A phenylalanine on a helix near the C terminus was the landmark of this site on a DUF6957 domain-containing protein. The starting nanobody wrapped CDR2 around it, while CDR3 reached toward a more polar patch. All structures and binding effects here were predicted by computation, and none was measured in a lab.

Target: MASVQEPDFMKGPRTPLEGLTGTSEARALAVERFPKKPYCLVRDWTIFRIEVTRDELFKCHAAGQLPMILFAHNVAEDSQGRFERGDWARSSMCTGFHDGVAFETRNTVYVLIGPGHEQLASLKDVFSLF

Starting nanobody: DVQLVESGGGLVQPGGSLRLSCAASGFTLNDYTFGWFRQAPGKEREFIGAIEWEYGIPYYAVSEKGRFTISRDNSKNTLYLQMNSLRPEDTAVYYCAAVDPEGRPGLISAYDYWGQGTLVTVSS

Computed backbone of the complex, before any changes:
């Protein structure tokens, strides 16, 4: 009931990825590796690699970011209560992606649980998920 | 302290256009998404659309039929709502608001900061 209906752009080519095994492991990683940062544990996730021009990539890197945005159909736990359990979430722009399982933004570390995907998308398409 | 101030409201005839402005002060603008909302008399406040400030990409509620455009001007710290082909049903108080981009920008309860609103009346 809380999931977003999948728009047409998400139906394109995807590369399967795998996160951590379960919630307890994910929470432990967040608390141990990012003790001062809000965390969000997520399932059923997609990393959008953002299609960027050279100039856009330069701007992104100058801001300390990578052209990647996370979308998750299922929040398992949010340390600040920003999302209810079972809600979907869309991150802001990535500032670091650690060990293939910790997706960091300026204000949050998202820890990825279970299977997910990555795919290309435009920034406009990804921001349409709201 | 942060502040959002809307302006540009007024009386306009059906079929007309208005541009609303929202001056933002005290914000680190690139850390925020800015939304436009409206509230018609006797109705719930509704989401129109939003813009992520850093990248300048606007997005709109499905119910909007392409008549409204959101933009921003970095040099003036100002967010805009361009409204065209106005109808009497567009009569409302229009609000701008700001949220952390880790929020859900279509969800009114996510927004932390609000302007006081500007009245738009569409009438003959």
């Amino acid at each position: 009931m809380a999931s977003v209906q999948e728009p047409d752009f998400m139906k394109g080519p995807r590369t399967p990825l795998e996160g951590l095994t379960g919630t307890s492991e994910a929470r432990a990683l967040a608390v141990e590796r990012f003790p001062k940062k809000p965390y969000c544990l997520v399932r059923d996730w997609t990393i959008f690699r953002i299609e960027v021009t050279r100039d856009e990539l330069f701007k992104c890197h100058a801001a300390g970011q990578l052209p990647m945005i996370l979308f998750a159909h299922n929040v398992a736990e949010d340390s600040q209560g920003r999302f209810e359990r079972g809600d979907w979430a869309r991150s802001s722009m990535c500032t670091g992606f650690h060990d293939g399982v910790a997706f960091e933004t300026r204000n949050t570390v998202y820890v990825l649980i279970g299977p997910g995907h990555e795919q290309l998308a435009s920034l406009k398409d990804v921001f349409s998920l709201f | 302290d942060v502040q959002l101030v809307e302006s540009g409201g007024g009386l306009v005839q059906p079929g007309g256009s208005l541009r609303l402005s929202c001056a933002a002060s005290g914000f680190t603008l690139n850390d925020y998404t800015f939304g436009w909302f409206r509230q018609a008399p006797g109705k719930e406040r509704e989401f129109i659309g939003a813009i992520e400030w850093e990248y300048g990409i606007p997005y709109y509620a499905v119910s909007e039929k392409g008549r409204f455009t959101i933009s921003r001007d970095n040099s003036k710290n100002t967010l805009y709502l361009q409204m065209n082909s106005l109808r009497p049903e567009d009569t409302a108080v229009y609000y701008c608001a700001a949220v952390d981009p880790e929020g859900r920008p279509g969800l009114i309860s996510a927004y932390d900061y609000w302007g006081q609103g500007t009245l738009v009346t569409v009438s003959s």

Numbering is sequential along each chain, with no antibody scheme applied. Each mutant was built on the incumbent, the best design so far, and compared with it.

### Mutant 1: Y59F, E102R

According to the structural model, Y59F with E102R greatly decreased binding. Binder E102 had hydrogen bonded to target S92 and T105. Arginine gave up those bonds and lay against target R82, F83 and T108, putting two positive charges close together. Binder F59 kept the tyrosine's packing on target F127 and F130, so E102R was the likelier culprit, though neither mutation was tested alone. The starting design stayed.

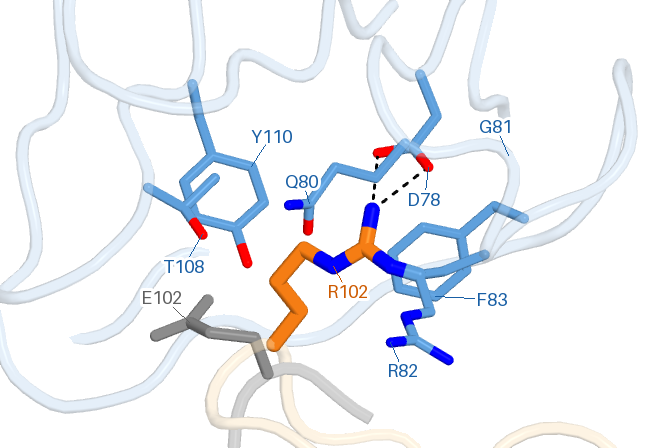
E102R, with the old side chain gray, the new one orange, and target residues including R82, F83 and T108 blue. Here and below, any dashes link polar atoms that lie close in one sampled model; only those that persist from model to model count as bonds in the text.

### Mutant 2: E52N

Given E52N, the binder was predicted to bind worse. Both side chains rested on target F127, the landmark phenylalanine, but binder E54 lost its backbone hydrogen bond to target K59, and binder I57 came off target K124. A shift in CDR2 or the missing negative charge may have mattered, but the contacts did not settle it. The mutation was dropped.

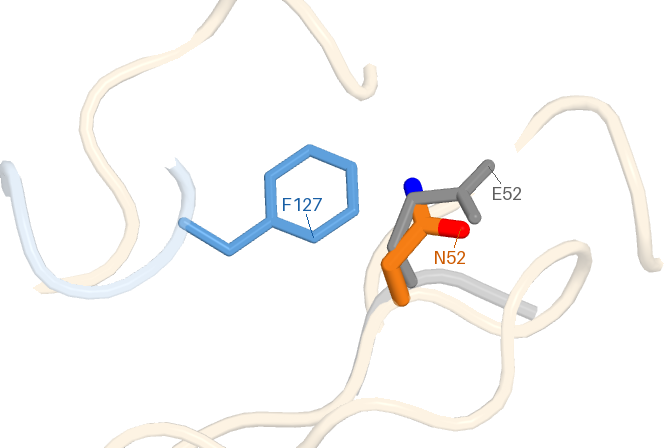
E52N beside target F127.

### Mutant 3: P101S, G103L

P101S with G103L appeared to improve predicted binding. Binder G103 had made no lasting contact, whereas leucine packed against target R82 and F83. Binder S101 only grazed target R90 and S92, where proline had sat against S92. Either added nonpolar contact or a less constrained loop could have helped. The pair became the incumbent.

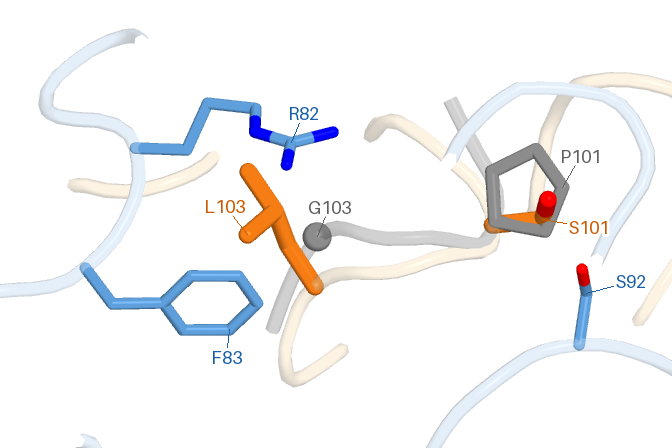
P101S and G103L with target R82, F83 and S92.

### Mutant 4: E52Y, E54D, E102F, P105K

On a quick pass, E52Y, E54D, E102F and P105K seemed to hurt modelled binding badly. The binder could not be placed reliably, leaving no new contacts to read. Phenylalanine could not have replaced binder E102's hydrogen bonds to target S92, T105 and Y110, but any of the mutations might have contributed. None was kept.

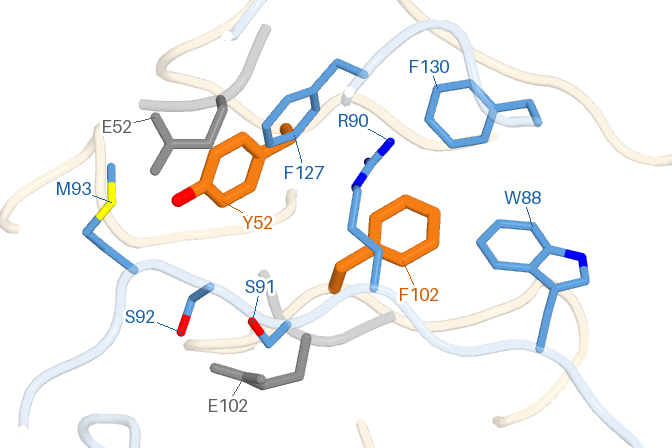
E102F and E52Y with target residues including S92, M93 and F127.

### Mutant 5: E102D

For the E102D mutant, expected binding was stronger than the incumbent's. Aspartate kept the hydrogen bonds to target S92 (backbone and side chain), T105 and Y110, and added one to target T108. A cluster of hydroxyl groups is a natural home for a carboxylate, and the shorter side chain probably fitted it with less flexibility to lose. E102D was carried forward.

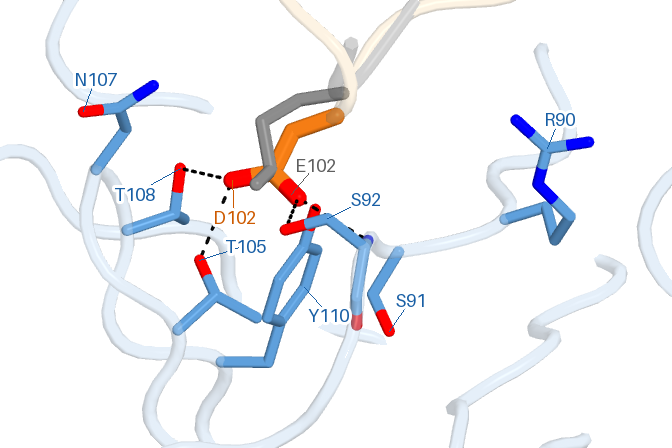
E102D among target S92, T105, T108 and Y110.

### Mutant 6: D102Q

The structural model had D102Q sharply decreasing binding. Glutamine still hydrogen bonded to target T108 and Y110 but lost target S92 and T105. Glutamate, of similar length, had reached both, which suggested that the carboxylate itself mattered. Binder D102 stayed.

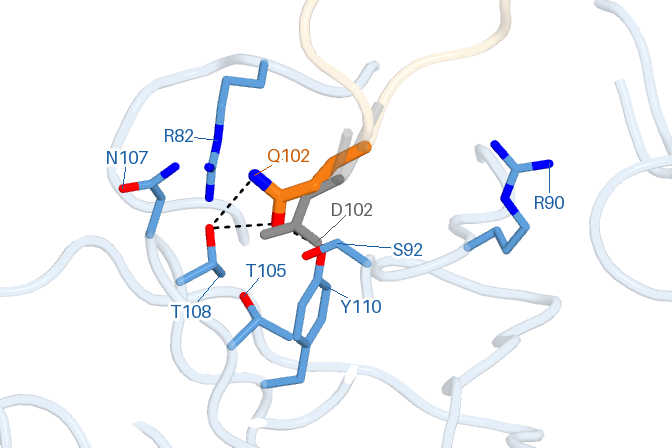
D102Q among target S92, T105, T108 and Y110.

### Mutant 7: L103G

With L103G, the binder was predicted to bind much as before. Packing on target R82 and F83 vanished, while binder D100 gained a salt bridge to target R82, and binder D31 and S101 gained hydrogen bonds to target N107. Either these compensated or the leucine had contributed little. The incumbent kept L103.

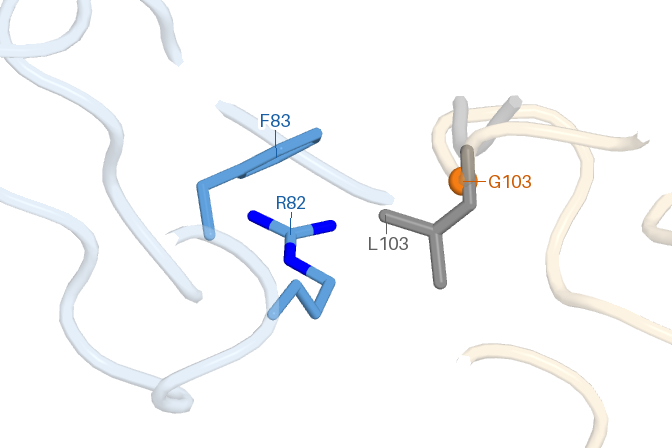
L103G beside target R82 and F83.

### Mutant 8: E52Y, I57Y, R104W, P105M

Together, E52Y, I57Y, R104W and P105M appeared to impair predicted binding severely. Binder R104 had lain on target W88, but tryptophan turned to target R90, F127 and F130. Binder M105 only brushed target W88 and F130, losing proline's closer contact with the latter. Both new tyrosines packed on target F127, and binder Y52 also hydrogen bonded to the backbone of target M93. These contacts did not readily explain so large a loss, though the added bulk may have strained the loops. The set was discarded.

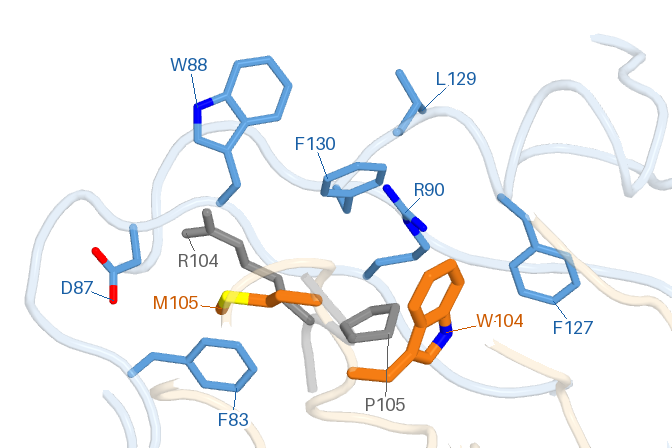
R104W and P105M with target residues including W88, R90, F127 and F130.

### Mutant 9: S101N

At a glance, S101N seemed binding-neutral in the model. Serine had skimmed target R90, S91 and S92, and asparagine settled against S92 with no changes elsewhere. Another modest polar side chain was apparently tolerated there. Binder S101 was retained.

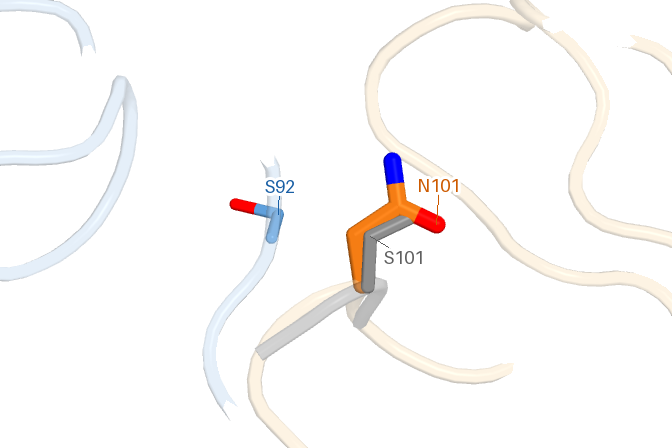
S101N beside target S92.

### Mutant 10: Y55I

For Y55I, binding was expected to be weaker than the incumbent's. Binder Y55 had hydrogen bonded to target Q65 while packing on target M93 and L123. Isoleucine did neither and leaned on target F127, which binder I57 no longer touched. Binder D31 also lost its salt bridge to target R106, and new polar contacts elsewhere apparently did not make up the difference. Tyrosine stayed.

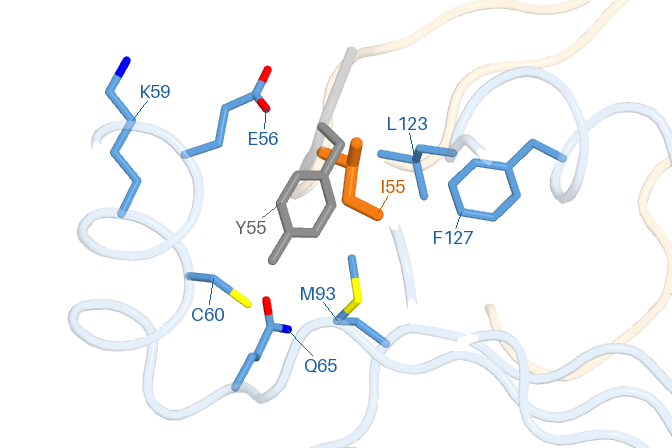
Y55I with target residues including Q65, M93, L123 and F127.

### Mutant 11: Y55G

According to the model, Y55G decreased binding drastically. No dependable bound arrangement emerged. Glycine offered neither the tyrosine's hydroxyl nor even the nonpolar bulk of isoleucine, so the result fitted the idea that binder Y55 anchored CDR2. The incumbent stood.

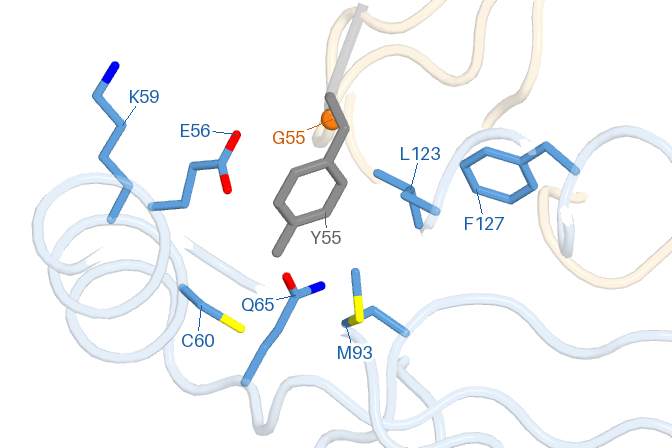
Y55G with target residues including Q65, M93 and L123.

### Mutant 12: E52W, E54H, I57K, R104V

Given E52W, E54H, I57K and R104V, the binder was predicted to bind far worse. Its placement was again too uncertain to interpret. The mutations removed the acid that had paired binder E54 with target R106, and put a charge where binder I57 had met nonpolar target L123 and F127. Both were plausible costs, but neither was isolated, and nothing was carried forward.

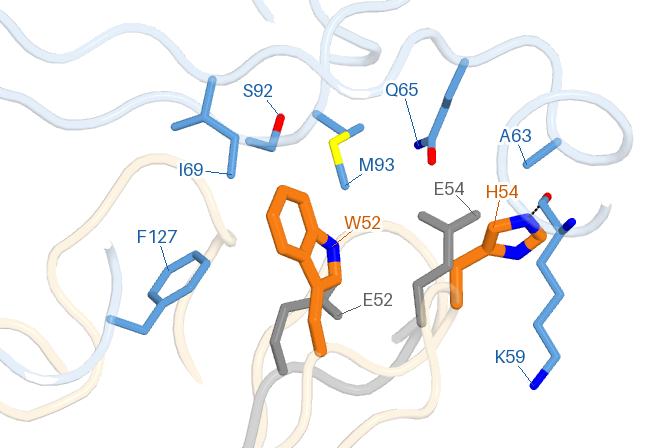
E52W and E54H with target residues including K59, Q65 and F127.

### Mutant 13: P105Y

P105Y appeared to have essentially no effect on predicted binding. Tyrosine kept proline's contact with target F130, added packing on target R90 and F127, and hydrogen bonded to the latter's backbone. Binder S101 and L103 gained backbone hydrogen bonds to target R90, but binder D31 lost its salt bridge to target R106, perhaps cancelling the gains. Proline stayed in the incumbent.

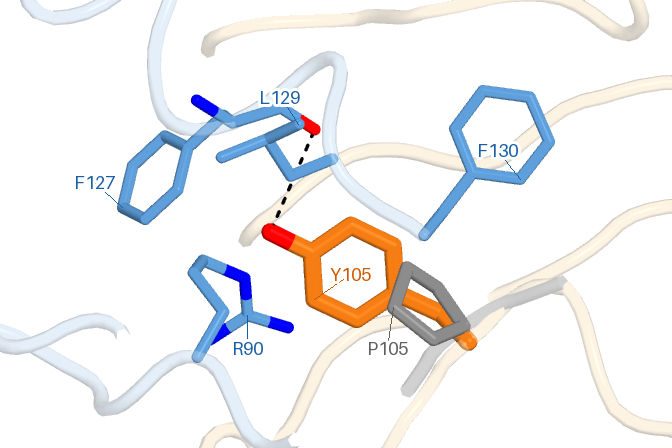
P105Y with target R90, F127, L129 and F130.

### Mutant 14: L107D

On a quick read, L107D seemed to help modelled binding. Neither side chain touched the target consistently, so the effect was presumably indirect. Binder R104 gained packing on target D87 and a hydrogen bond to the backbone of target W88, while binder Y59 picked up target S128. Aspartate may have changed how CDR3 sat. It joined the incumbent.

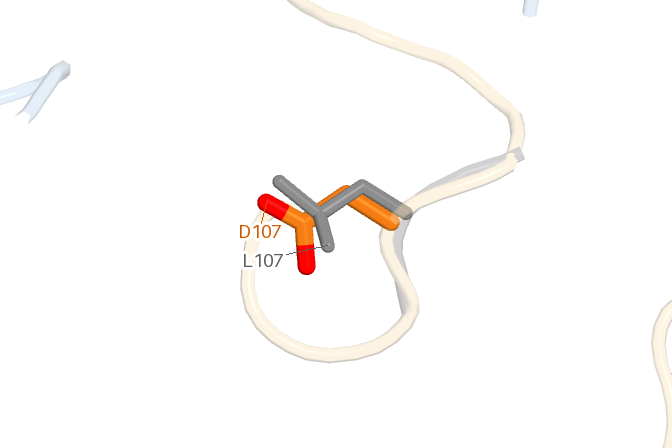
L107D, with no target residue near enough to be drawn.

### Mutant 15: E52D, Y59M, P105A, S109R

For the mutant combining E52D, Y59M, P105A and S109R, expected binding was stronger than the incumbent's. Binder S109 had had no steady partner, whereas arginine formed a salt bridge with target E84. Binder D52 stayed on target F127, binder M59 kept target F127 and F130 but lost S128, and binder A105 only grazed target F130. The new charge pair was an attractive explanation, but no mutant isolated it. All four mutations were kept.

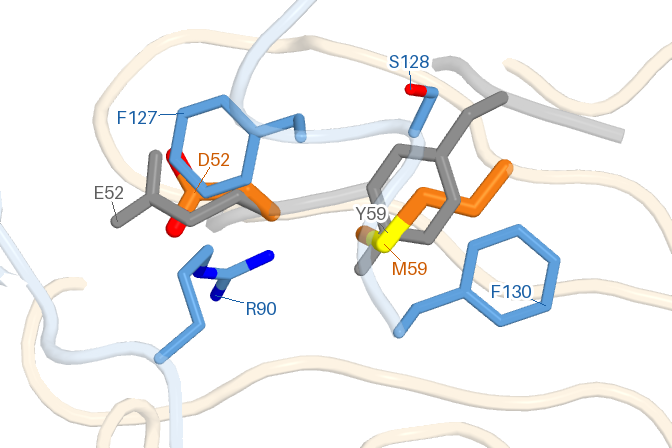
Y59M and E52D with target R90, F127, S128 and F130.

### Mutant 16: E54L, I57L, D100K, R104L

In the structural model, E54L, I57L, D100K and R104L greatly decreased binding. At binder position 54, leucine lost the hydrogen bond to target Q65 and the salt bridge to target R106. Binder L104 still lay on target W88 but lost the bond to its backbone and the salt bridge to target D87. Binder L57 and K100 kept their predecessors' partners. The lost polar contacts were the obvious suspects, though the charge reversal at position 100 could also have hurt. The incumbent was unchanged.

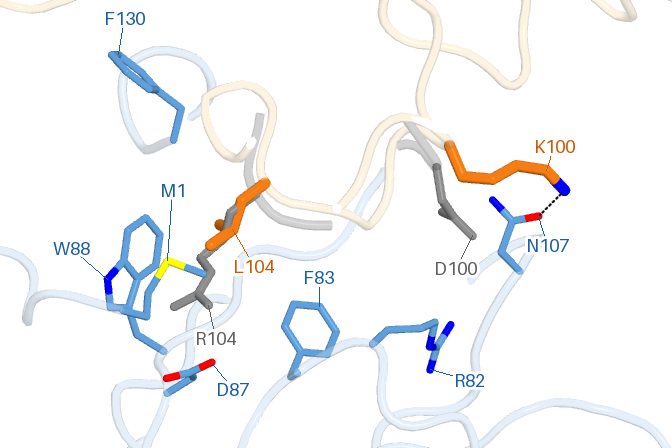
R104L and D100K with target residues including D87, W88 and N107.

### Mutant 17: S101W

With S101W, the binder was predicted to bind much worse. Where serine had made only glancing contacts, tryptophan packed on target S92, M93 and F127 and made a backbone hydrogen bond to target R90. The contacts alone did not explain the loss. Since proline, serine and asparagine had all been accommodated, the large ring may have crowded the interface. It was not kept.

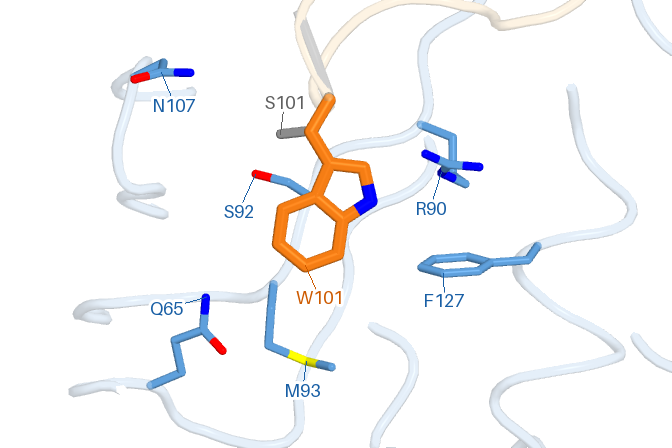
S101W with target residues including R90, S92, M93 and F127.

### The resulting design

The overall best was mutant 15, predicted to bind far better than the start. It carried E52D, Y59M, P101S, E102D, G103L, P105A, L107D and S109R.

Final nanobody: DVQLVESGGGLVQPGGSLRLSCAASGFTLNDYTFGWFRQAPGKEREFIGAIDWEYGIPMYAVSEKGRFTISRDNSKNTLYLQMNSLRPEDTAVYYCAAVDSDLRAGDIRAYDYWGQGTLVTVSS

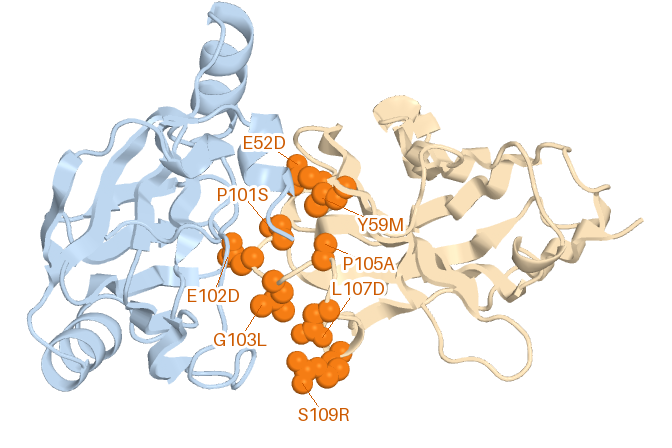
The whole final complex, with the target pale blue, the binder pale orange, and side chains that differ from the start as orange spheres.

The predictions most clearly favored a short carboxylate at binder position 102, facing target S92, T105, T108 and Y110, and a tyrosine at binder position 55, bonding to target Q65 while covering target M93 and L123. Around target F127 and F130, the best design kept nonpolar side chains at binder positions 47, 57 and 59, plus an acid at 52.

With less direct evidence, they favored matching charges: acids at binder positions 31 and 54 for target R106, and arginines at binder positions 104 and 109 for target D87 and E84. Aspartate was also preferred to leucine at binder position 107, despite making no steady contact, while positions 103 and 105 were more forgiving.

The changes to avoid, on these predictions, were removing the binder's carboxylate at 102, shrinking its tyrosine at 55, putting a bulky ring at 101, and swapping several charged interface residues for nonpolar or aromatic ones at once.